The target is a cupin domain-containing protein from an unclassified Pantoea.

Target sequence, possibly a single domain: MANAELIPNKGSDKIEHKLVLQSGAAWNKQSYEAYLQGKPLISVMRMSLPPVTELPWHTHAIPNTAYVLSGQLTIENKNTGVTYRAKAGEAINETVNSAHRGYTSELGAELVFFTQELKVRSFQNLCLERNLNIRP

Starting nanobody (VHH), numbered sequentially along the chain: EVQLVESGGGLVQAGGSLRLSCVASGITISGQMMAWYRQPPGNERDWVATIWFRSTSYADSVKGRFTVSRDNAKNTLYLQMNSLEPEDTATYYCWDLQGGIWGQGTLVTVSS

Folding the sequences together gives this model.
């Protein structure tokens, strides 16, 4: 068995769709303020997290959205200790400008992350071109 | 198979600087969530810094003194440590999403 299999979608004979997440706020109801301005850099990342895995604390200014393909993902806010658990078929908006982390139970998790970073901080090129000291 | 090898530790006087390196093999580090942790003698391992995409994050105790960065061409994660204090004494470990066995780490000792 090589590294990939092609599996046809044989689930439905009709076009189906379901709104999984539509929100201007993070899971803890923190409202996002506005679309960030700048040159976009969109990323989609698939993540496979083993059982009982704890990711590092992190923060970011750009909203990230995770979709849980299988298992369960728990998101924890560092400052408040409040958690939210997303299971297979659910999506979750992460907080911005506050430290948080994800972790898994014995089920592990398979996820897809979506982020819309800003390319405005190609800061090495910007520093060279404009002789400015710009830090990320 | 993922391997992470830390280096650059040593003995330094308070107020000094060190740059730690973590060379990765078995993965391309671009785009990966990576972090530095440290384990002070006799204590639990603590989070220090995270880099993911273009975002960096730091524990409160190191903000303004430590900088995490990476060089994708060398497949290497860095931790620049400035204004070191005795409380920064620890074995420093790097971490990636695919997470291998924690290696030996690199020991940083800050003398007063």
């Amino acid at each position: 068995m090589a590294n990939a299999e092609l599996i046809p979608n044989k689930g439905s004979d009709k076009i189906e769709h379901k709104l999984v997440l539509q929100s201007g706020a993070a899971w803890n109801k923190q409202s996002y303020e506005a679309y960030l301005q700048g040159k976009p850099l969109i990323s989609v990342m698939r993540m496979s997290l083993p059982p009982v895995t704890e990711l590092p604390w992190h923060t970011h200014a750009i909203p990230n959205t995770a979709y849980v393909l299988s298992g369960q993902l728990t998101i924890e806010n560092k400052n408040t200790g409040v958690t939210y658990r997303a299971k297979a078929g659910e999506a979750i908006n992460e907080t911005v400008n506050s430290a948080h982390r994800g972790y898994t139970s014995e089920l592990g998790a398979e996820l897809v992350f979506f982020t819309q970073e800003l390319k405005v901080r190609s800061f090495q090129n910007l520093c060279l071109e404009r002789n400015l000291n710009i830090r990320p | 198979e993922v391997q992470l090898v830390e280096s650059g530790g040593g003995l330094v006087q308070a107020g000094g600087s060190l740059r730690l390196s973590c060379v990765a093999s078995g993965i391309t580090i671009s785009g990966q969530m990576m972090a530095w942790y440290r384990q002070p003698p006799g204590n639990e391992r603590d989070w220090v810094a995270t880099i993911w995409f273009r975002s960096t994050s730091y524990a409160d105790s190191v903000k303004g003194r430590f900088t995490v960065s990476r060089d994708n061409a060398k497949n290497t994660l860095y931790l620049q440590m400035n204004s070191l204090e005795p409380e920064d004494t620890a074995t420093y470990y790097c971490w990636d999403l695919q997470g291998g066995i924690w290696g030996q780490g690199t020991l940083v000792t800050v003398s007063s």

Every structure and every effect on binding described here is a computational prediction, not a measurement.

## Variant 1: R54Y+L97W

Problem: What happens when the binder gains two aromatics, R54Y in CDR2 and L97W in CDR3?

Solution: Predicted binding is essentially unchanged. The binder's R54 only grazes the target around E117 to R121, whereas tyrosine rests against the target's L41 and K119. Tryptophan keeps leucine's contact with the target's M47 and also reaches its L49. Both larger side chains fit, but together they bring no clear gain, so the starting design remains the baseline.

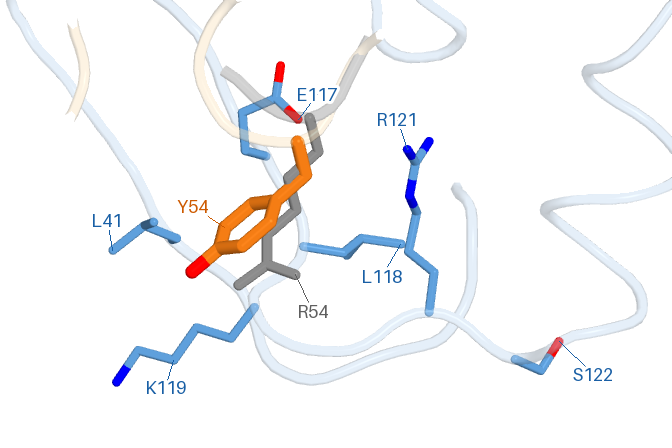
R54Y near the target's L41, E117 and K119, with the old side chain in gray, the new one in orange and target residues in blue. These views use one predicted model apiece and draw its polar contacts as dashes; some don't hold up in repeat predictions, and the text doesn't count them.

## Variant 2: L97F+Q98S

Problem: How does the binder fare with L97F+Q98S, both in CDR3?

Solution: It is predicted to bind about as well as the baseline, which stays. Phenylalanine extends position 97's reach from the target's M47 to its L49 and L55, while neither residue at 98 makes steady contact. Elsewhere, the binder's F53 loses the target's S43. Extra bulk at 97 again seems tolerated without being rewarded.

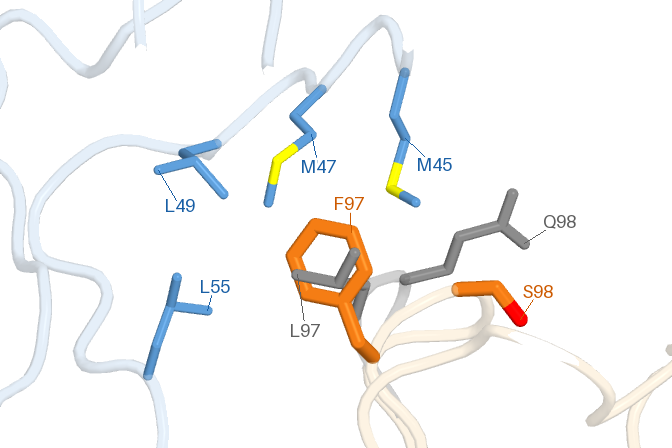
L97F+Q98S with the target's M45, M47, L49 and L55.

## Variant 3: T50V+F53Y+S57H

Problem: What do three CDR2 mutations, T50V+F53Y+S57H, do together?

Solution: Predicted binding is greatly reduced, with no reliable placement on the target, and the baseline stands. There, the binder's T50 and S57 flank the target's H58 and hydrogen-bond to the backbone of its W57 and T59, respectively. The binder's F53 lies across the target's strand residues S43, M45, T115 and E117. The variant removes two small hydroxyl side chains and adds a hydroxyl to the ring, and any of these changes could be responsible.

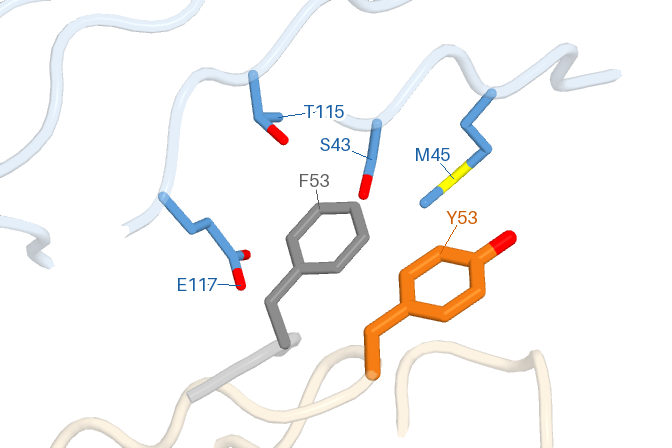
F53Y beside the target's S43, M45, T115 and E117.

## Variant 4: T50Y+F53L+S55I

Problem: What is the effect of T50Y+F53L+S55I, also in CDR2?

Solution: The variant is predicted to bind far more weakly and is dropped. Its position on the target is uncertain, so explanations rest on the baseline. Tyrosine may be too large where the binder's T50 nestles against the target's P56 and H58. Leucine gives up the flat ring at 53, and isoleucine adds bulk where the binder's S55 meets the target's H60.

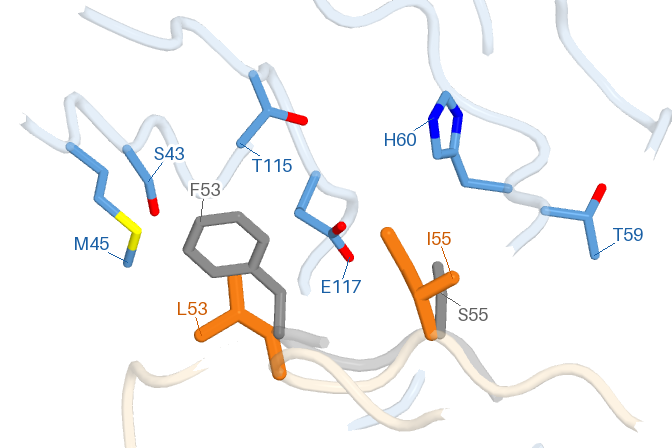
F53L+S55I laid onto the baseline's pose, near the target's M45, H60, T115 and E117.

## Variant 5: F53R+S55I

Problem: Where does the CDR2 pair F53R+S55I leave the binder?

Solution: It is far inferior by the score, with no dependable binding mode, so nothing carries forward. Arginine might in principle pair with the target's E117, but it replaces a hydrophobic ring that also covers the target's M45 and T115. With S55I present again, the loss cannot be assigned to arginine alone.

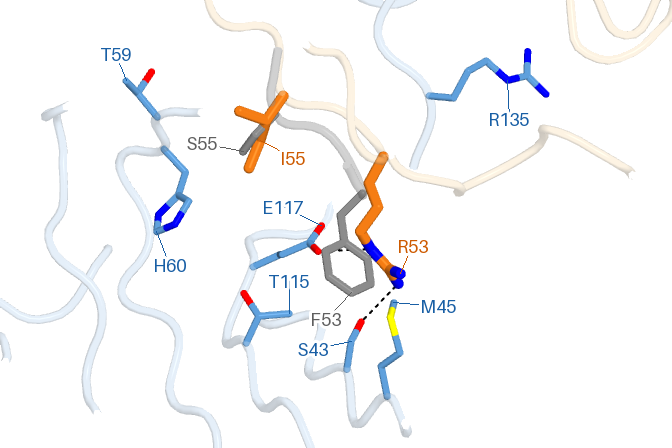
F53R+S55I with the target's M45, H60, T115 and E117.

## Variant 6: M33Q+W52Y

Problem: What follows from pairing M33Q in CDR1 with W52Y in CDR2?

Solution: Predicted binding is much weaker, the docking is uncertain, and the baseline holds. Both original residues touch the target's H58, with the binder's M33 also meeting the target's P56 and its W52 meeting the target's F113. A polar amide and a smaller ring plausibly cover this cluster of rings less well.

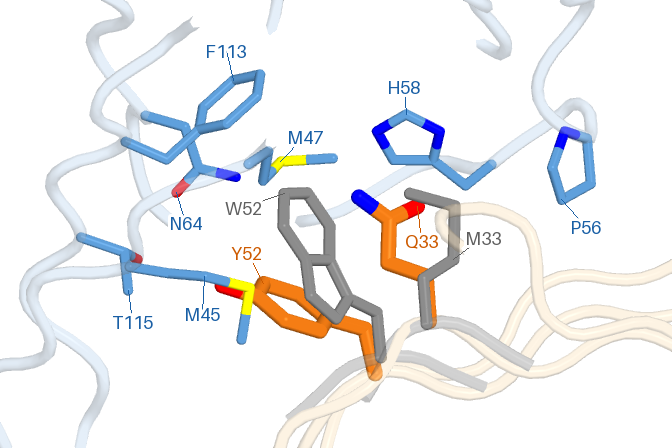
M33Q+W52Y laid onto the baseline's pose, near the target's P56, H58 and F113.

## Variant 7: F53Y+R54K

Problem: How do two conservative CDR2 mutations, F53Y+R54K, compare with the baseline?

Solution: The pair is predicted to bind worse and is not kept. No trustworthy complex emerges. Lysine preserves the charge at 54, a position that makes little contact and has already accepted tyrosine. Suspicion therefore falls on the hydroxyl added at 53, which may fit poorly against the target's strands, though it is not tested alone.

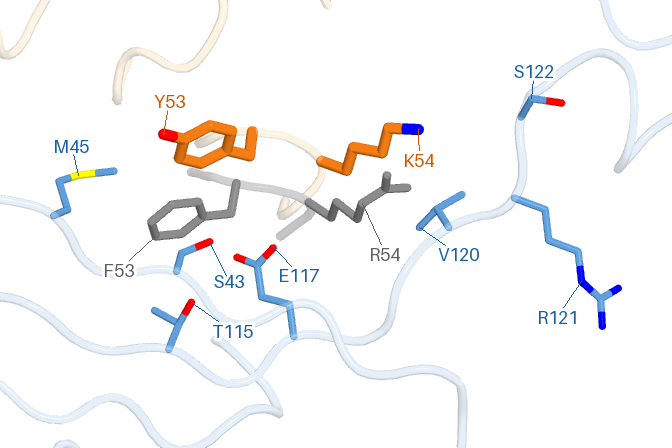
F53Y+R54K with the target's S43, M45, E117 and R121.

## Variant 8: M33L+A35E+S55H

Problem: What comes of M33L+A35E in CDR1 plus S55H in CDR2?

Solution: The variant is predicted to bind far worse, without a credible fit, and the baseline is retained. The binder's M33 and A35 both lie against the target's P56. Glutamate would put a charge beside that nonpolar ring, a likely penalty. Branching at 33, or a bulky histidine next to the target's H60, could also contribute.

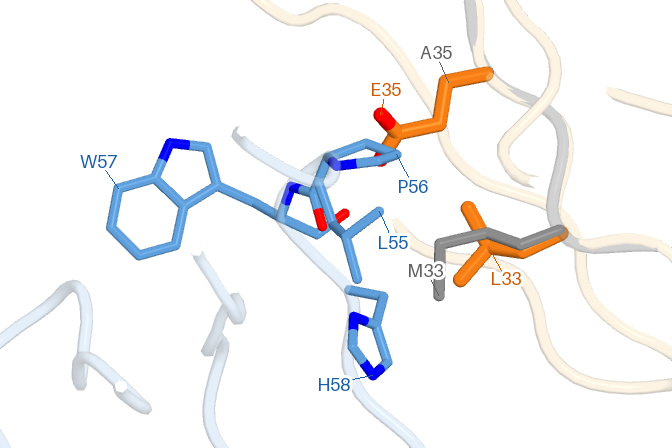
M33L+A35E laid onto the baseline's pose, beside the target's L55, P56, W57 and H58.

## Variant 9: M33L+F53K

Problem: What does M33L in CDR1 do alongside F53K in CDR2?

Solution: Predicted binding is sharply reduced, the binder's placement is unresolved, and the variant is set aside. Leucine stays hydrophobic but may not follow the target's P56 and H58 as flexible methionine does. Lysine, like arginine, removes the aromatic face from the target's strands, and the nearby target E117 does not appear to compensate.

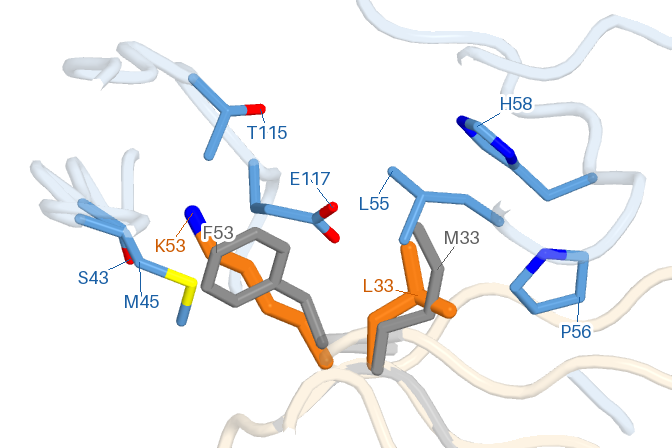
M33L+F53K laid onto the baseline's pose, near the target's M45, P56, H58 and E117.

## Variant 10: R54G+S57T

Problem: How does CDR2 respond to R54G+S57T?

Solution: The variant is predicted to bind more tightly and becomes the baseline. Threonine keeps serine's contact with the target's H58 and its hydrogen bond to the backbone of the target's T59, while adding packing and another hydrogen bond with T59. Glycine makes no steady contact, but may let the loop bend more easily. The binder's W52 gains the target's H60, while its F53 leaves the target's S43 and M45. Either mutation could account for the improvement.

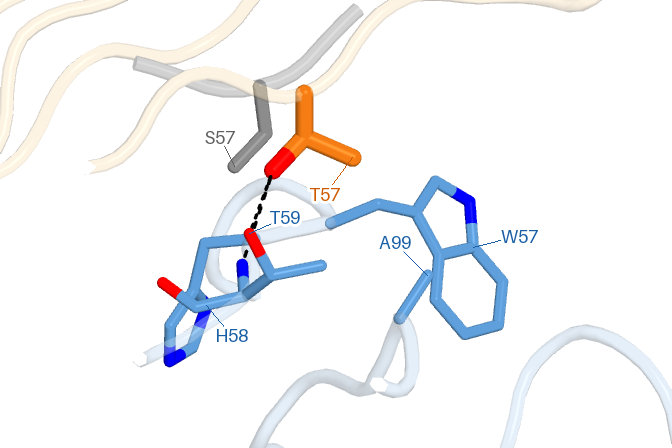
S57T beside the target's W57, H58, T59 and A99.

## Variant 11: G54R+T57E+L97H

Problem: What happens with G54R+T57E in CDR2 and L97H in CDR3?

Solution: Predicted binding is weaker, so the baseline stays at variant 10. The restored arginine forms a salt bridge with the target's E117 and a hydrogen bond to the backbone of its L118. However, glutamate abandons the target's H58 and T59 for its A99, and histidine only brushes the target's M47. Those losses seem to outweigh the new polar contacts.

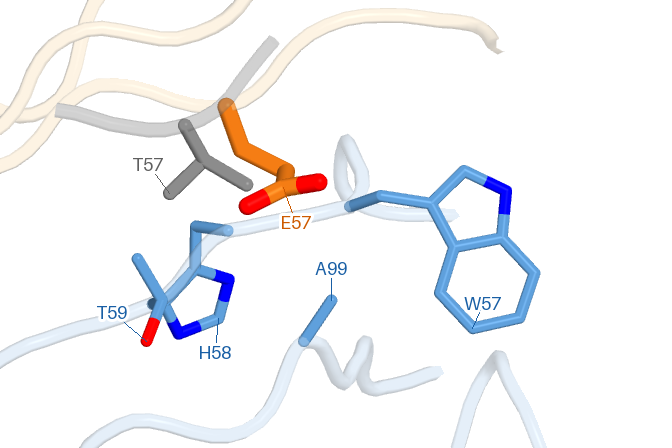
T57E with the target's W57, H58, T59 and A99.

## Variant 12: G31Q+T50S+T57V

Problem: What is the result of G31Q in CDR1 with T50S+T57V in CDR2?

Solution: Predicted binding is improved, and all three mutations enter the baseline. Glutamine lightly touches the target's L41, where glycine had no steady contact. Serine loses the target's P56 but keeps its H58 and the hydrogen bond to its W57 backbone. Valine stays against the target's H58 and gives up both hydrogen bonds to T59, so these appear dispensable.

The binder also shifts: its W52 now meets the target's T115 and hydrogen-bonds to E117, and its W47 rests against the target's K78. This reseating may matter more than any single new side chain.

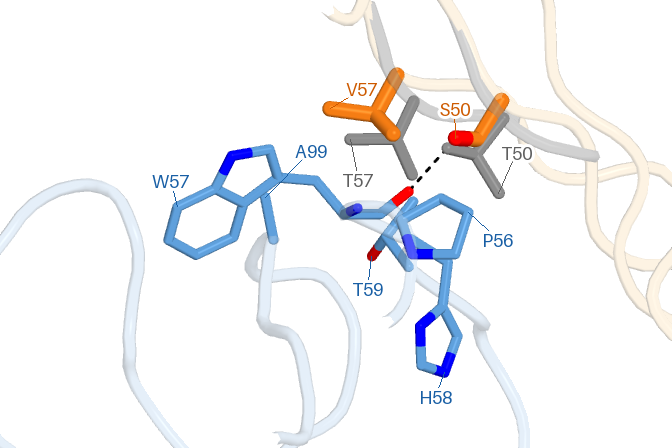
T50S+T57V along the target's P56, W57, H58 and T59.

## Variant 13: Q32L+Y58N

Problem: How does the binder fare with Q32L in CDR1 and Y58N in CDR2?

Solution: It is predicted to bind better, and this variant becomes the baseline. The binder's Q32 only skims the target's S43 and M45, whereas leucine settles against M45, a natural hydrophobic partner. Neither residue at 58 contacts the target steadily. Leucine offers the more visible explanation, but an indirect effect of Y58N remains possible.

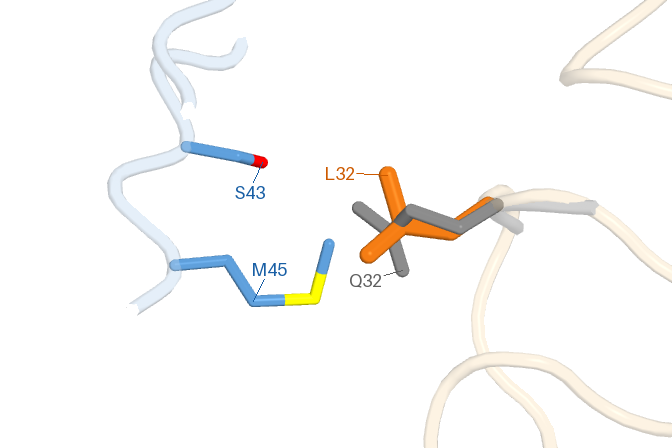
Q32L beside the target's S43 and M45.

## Variant 14: L32F+F53K+S55H

Problem: What do L32F in CDR1 and F53K+S55H in CDR2 do together?

Solution: The variant is predicted to bind much more weakly, with no convincing orientation, and is discarded. In the baseline, the binder's F53 now lies against the target's L41 and E117, and its S55 against the target's T59. Lysine removes the ring, histidine may crowd the target loop, and phenylalanine may overfill leucine's place at the target's M45.

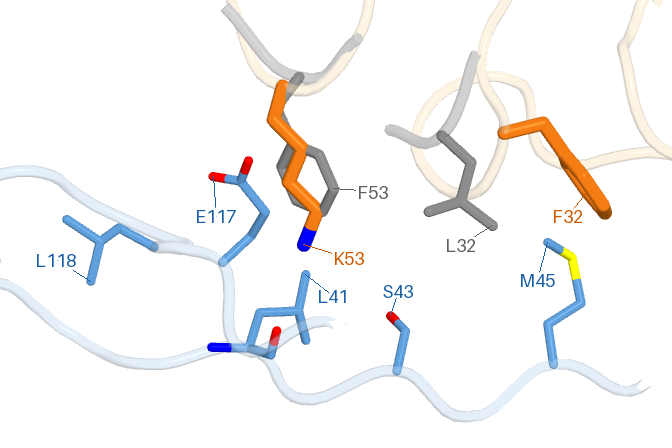
L32F+F53K laid onto the baseline's pose, near the target's L41, M45 and E117.

## Variant 15: S55G+V57I

Problem: What is the effect of S55G+V57I in CDR2?

Solution: Predicted binding is greatly reduced, and the baseline is unchanged. Glycine retains only a faint contact with the target's T59. Isoleucine keeps the target's H58 but trades T59 for A99, while the binder's F53 moves from the target's L41 to its I62. A looser hold on T59 may contribute, though these modest changes do not fully explain so large a drop.

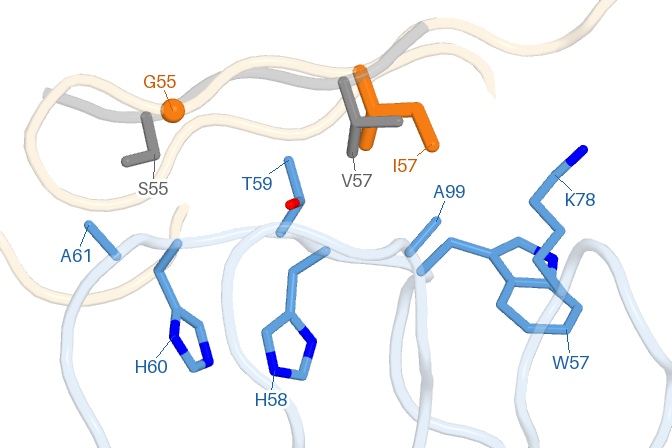
S55G+V57I with the target's H58, T59, H60 and A99.

## The resulting design

The best design is variant 13, which differs from the start by G31Q+Q32L+T50S+R54G+S57V+Y58N. It is predicted to bind far more tightly than the starting nanobody, with a confidently modelled interface.

Final sequence: EVQLVESGGGLVQAGGSLRLSCVASGITISQLMMAWYRQPPGNERDWVASIWFGSTVNADSVKGRFTVSRDNAKNTLYLQMNSLEPEDTATYYCWDLQGGIWGQGTLVTVSS

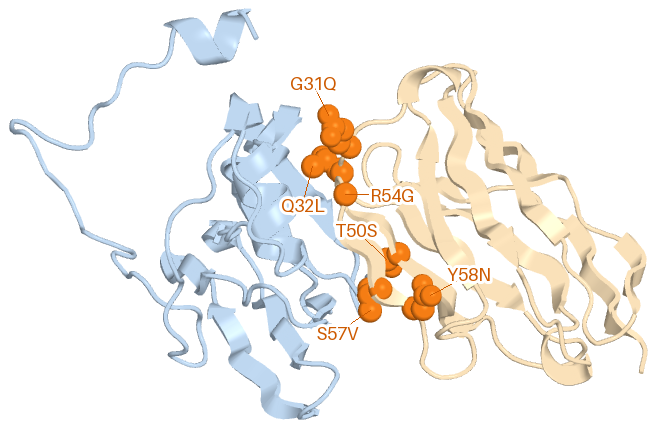
The final complex, with the target in pale blue, the binder in pale orange and side chains that differ from the start as orange spheres.

## What this target wants

The predictions favor a close fit around the target's loop from L55 to H60. The binder's M33, A35, Y37, W47 and W95 surround the target's P56 with hydrophobic and aromatic surface. Position 50 seems to want a small hydroxyl side chain, hydrogen-bonded to the target's W57 backbone. Along the target's H58 and T59, the favored residues are serine at 55 and valine or threonine at 57. Nearby, the binder's framework D60 forms a salt bridge with the target's K78.

On the target's strands, the predictions favor keeping the binder's W52, which bridges the target's loop histidines to its F113, T115 and E117, and the binder's F53, against the target's L41 and E117. Leucines at 32 and 97 cover the target's M45, and Q31 meets its L41. Position 54 needs no contact, and larger aromatics at 97 bring no evident gain.

The predictions disfavor replacing the binder's M33, W52 or F53, placing charge at 35 or 57, and adding bulk at 50, 55 or 57. Every variant that changes S55 also fares much worse. Because these mutations all come in combinations, the evidence is strongest where the pattern repeats, as it does at 53 and 55.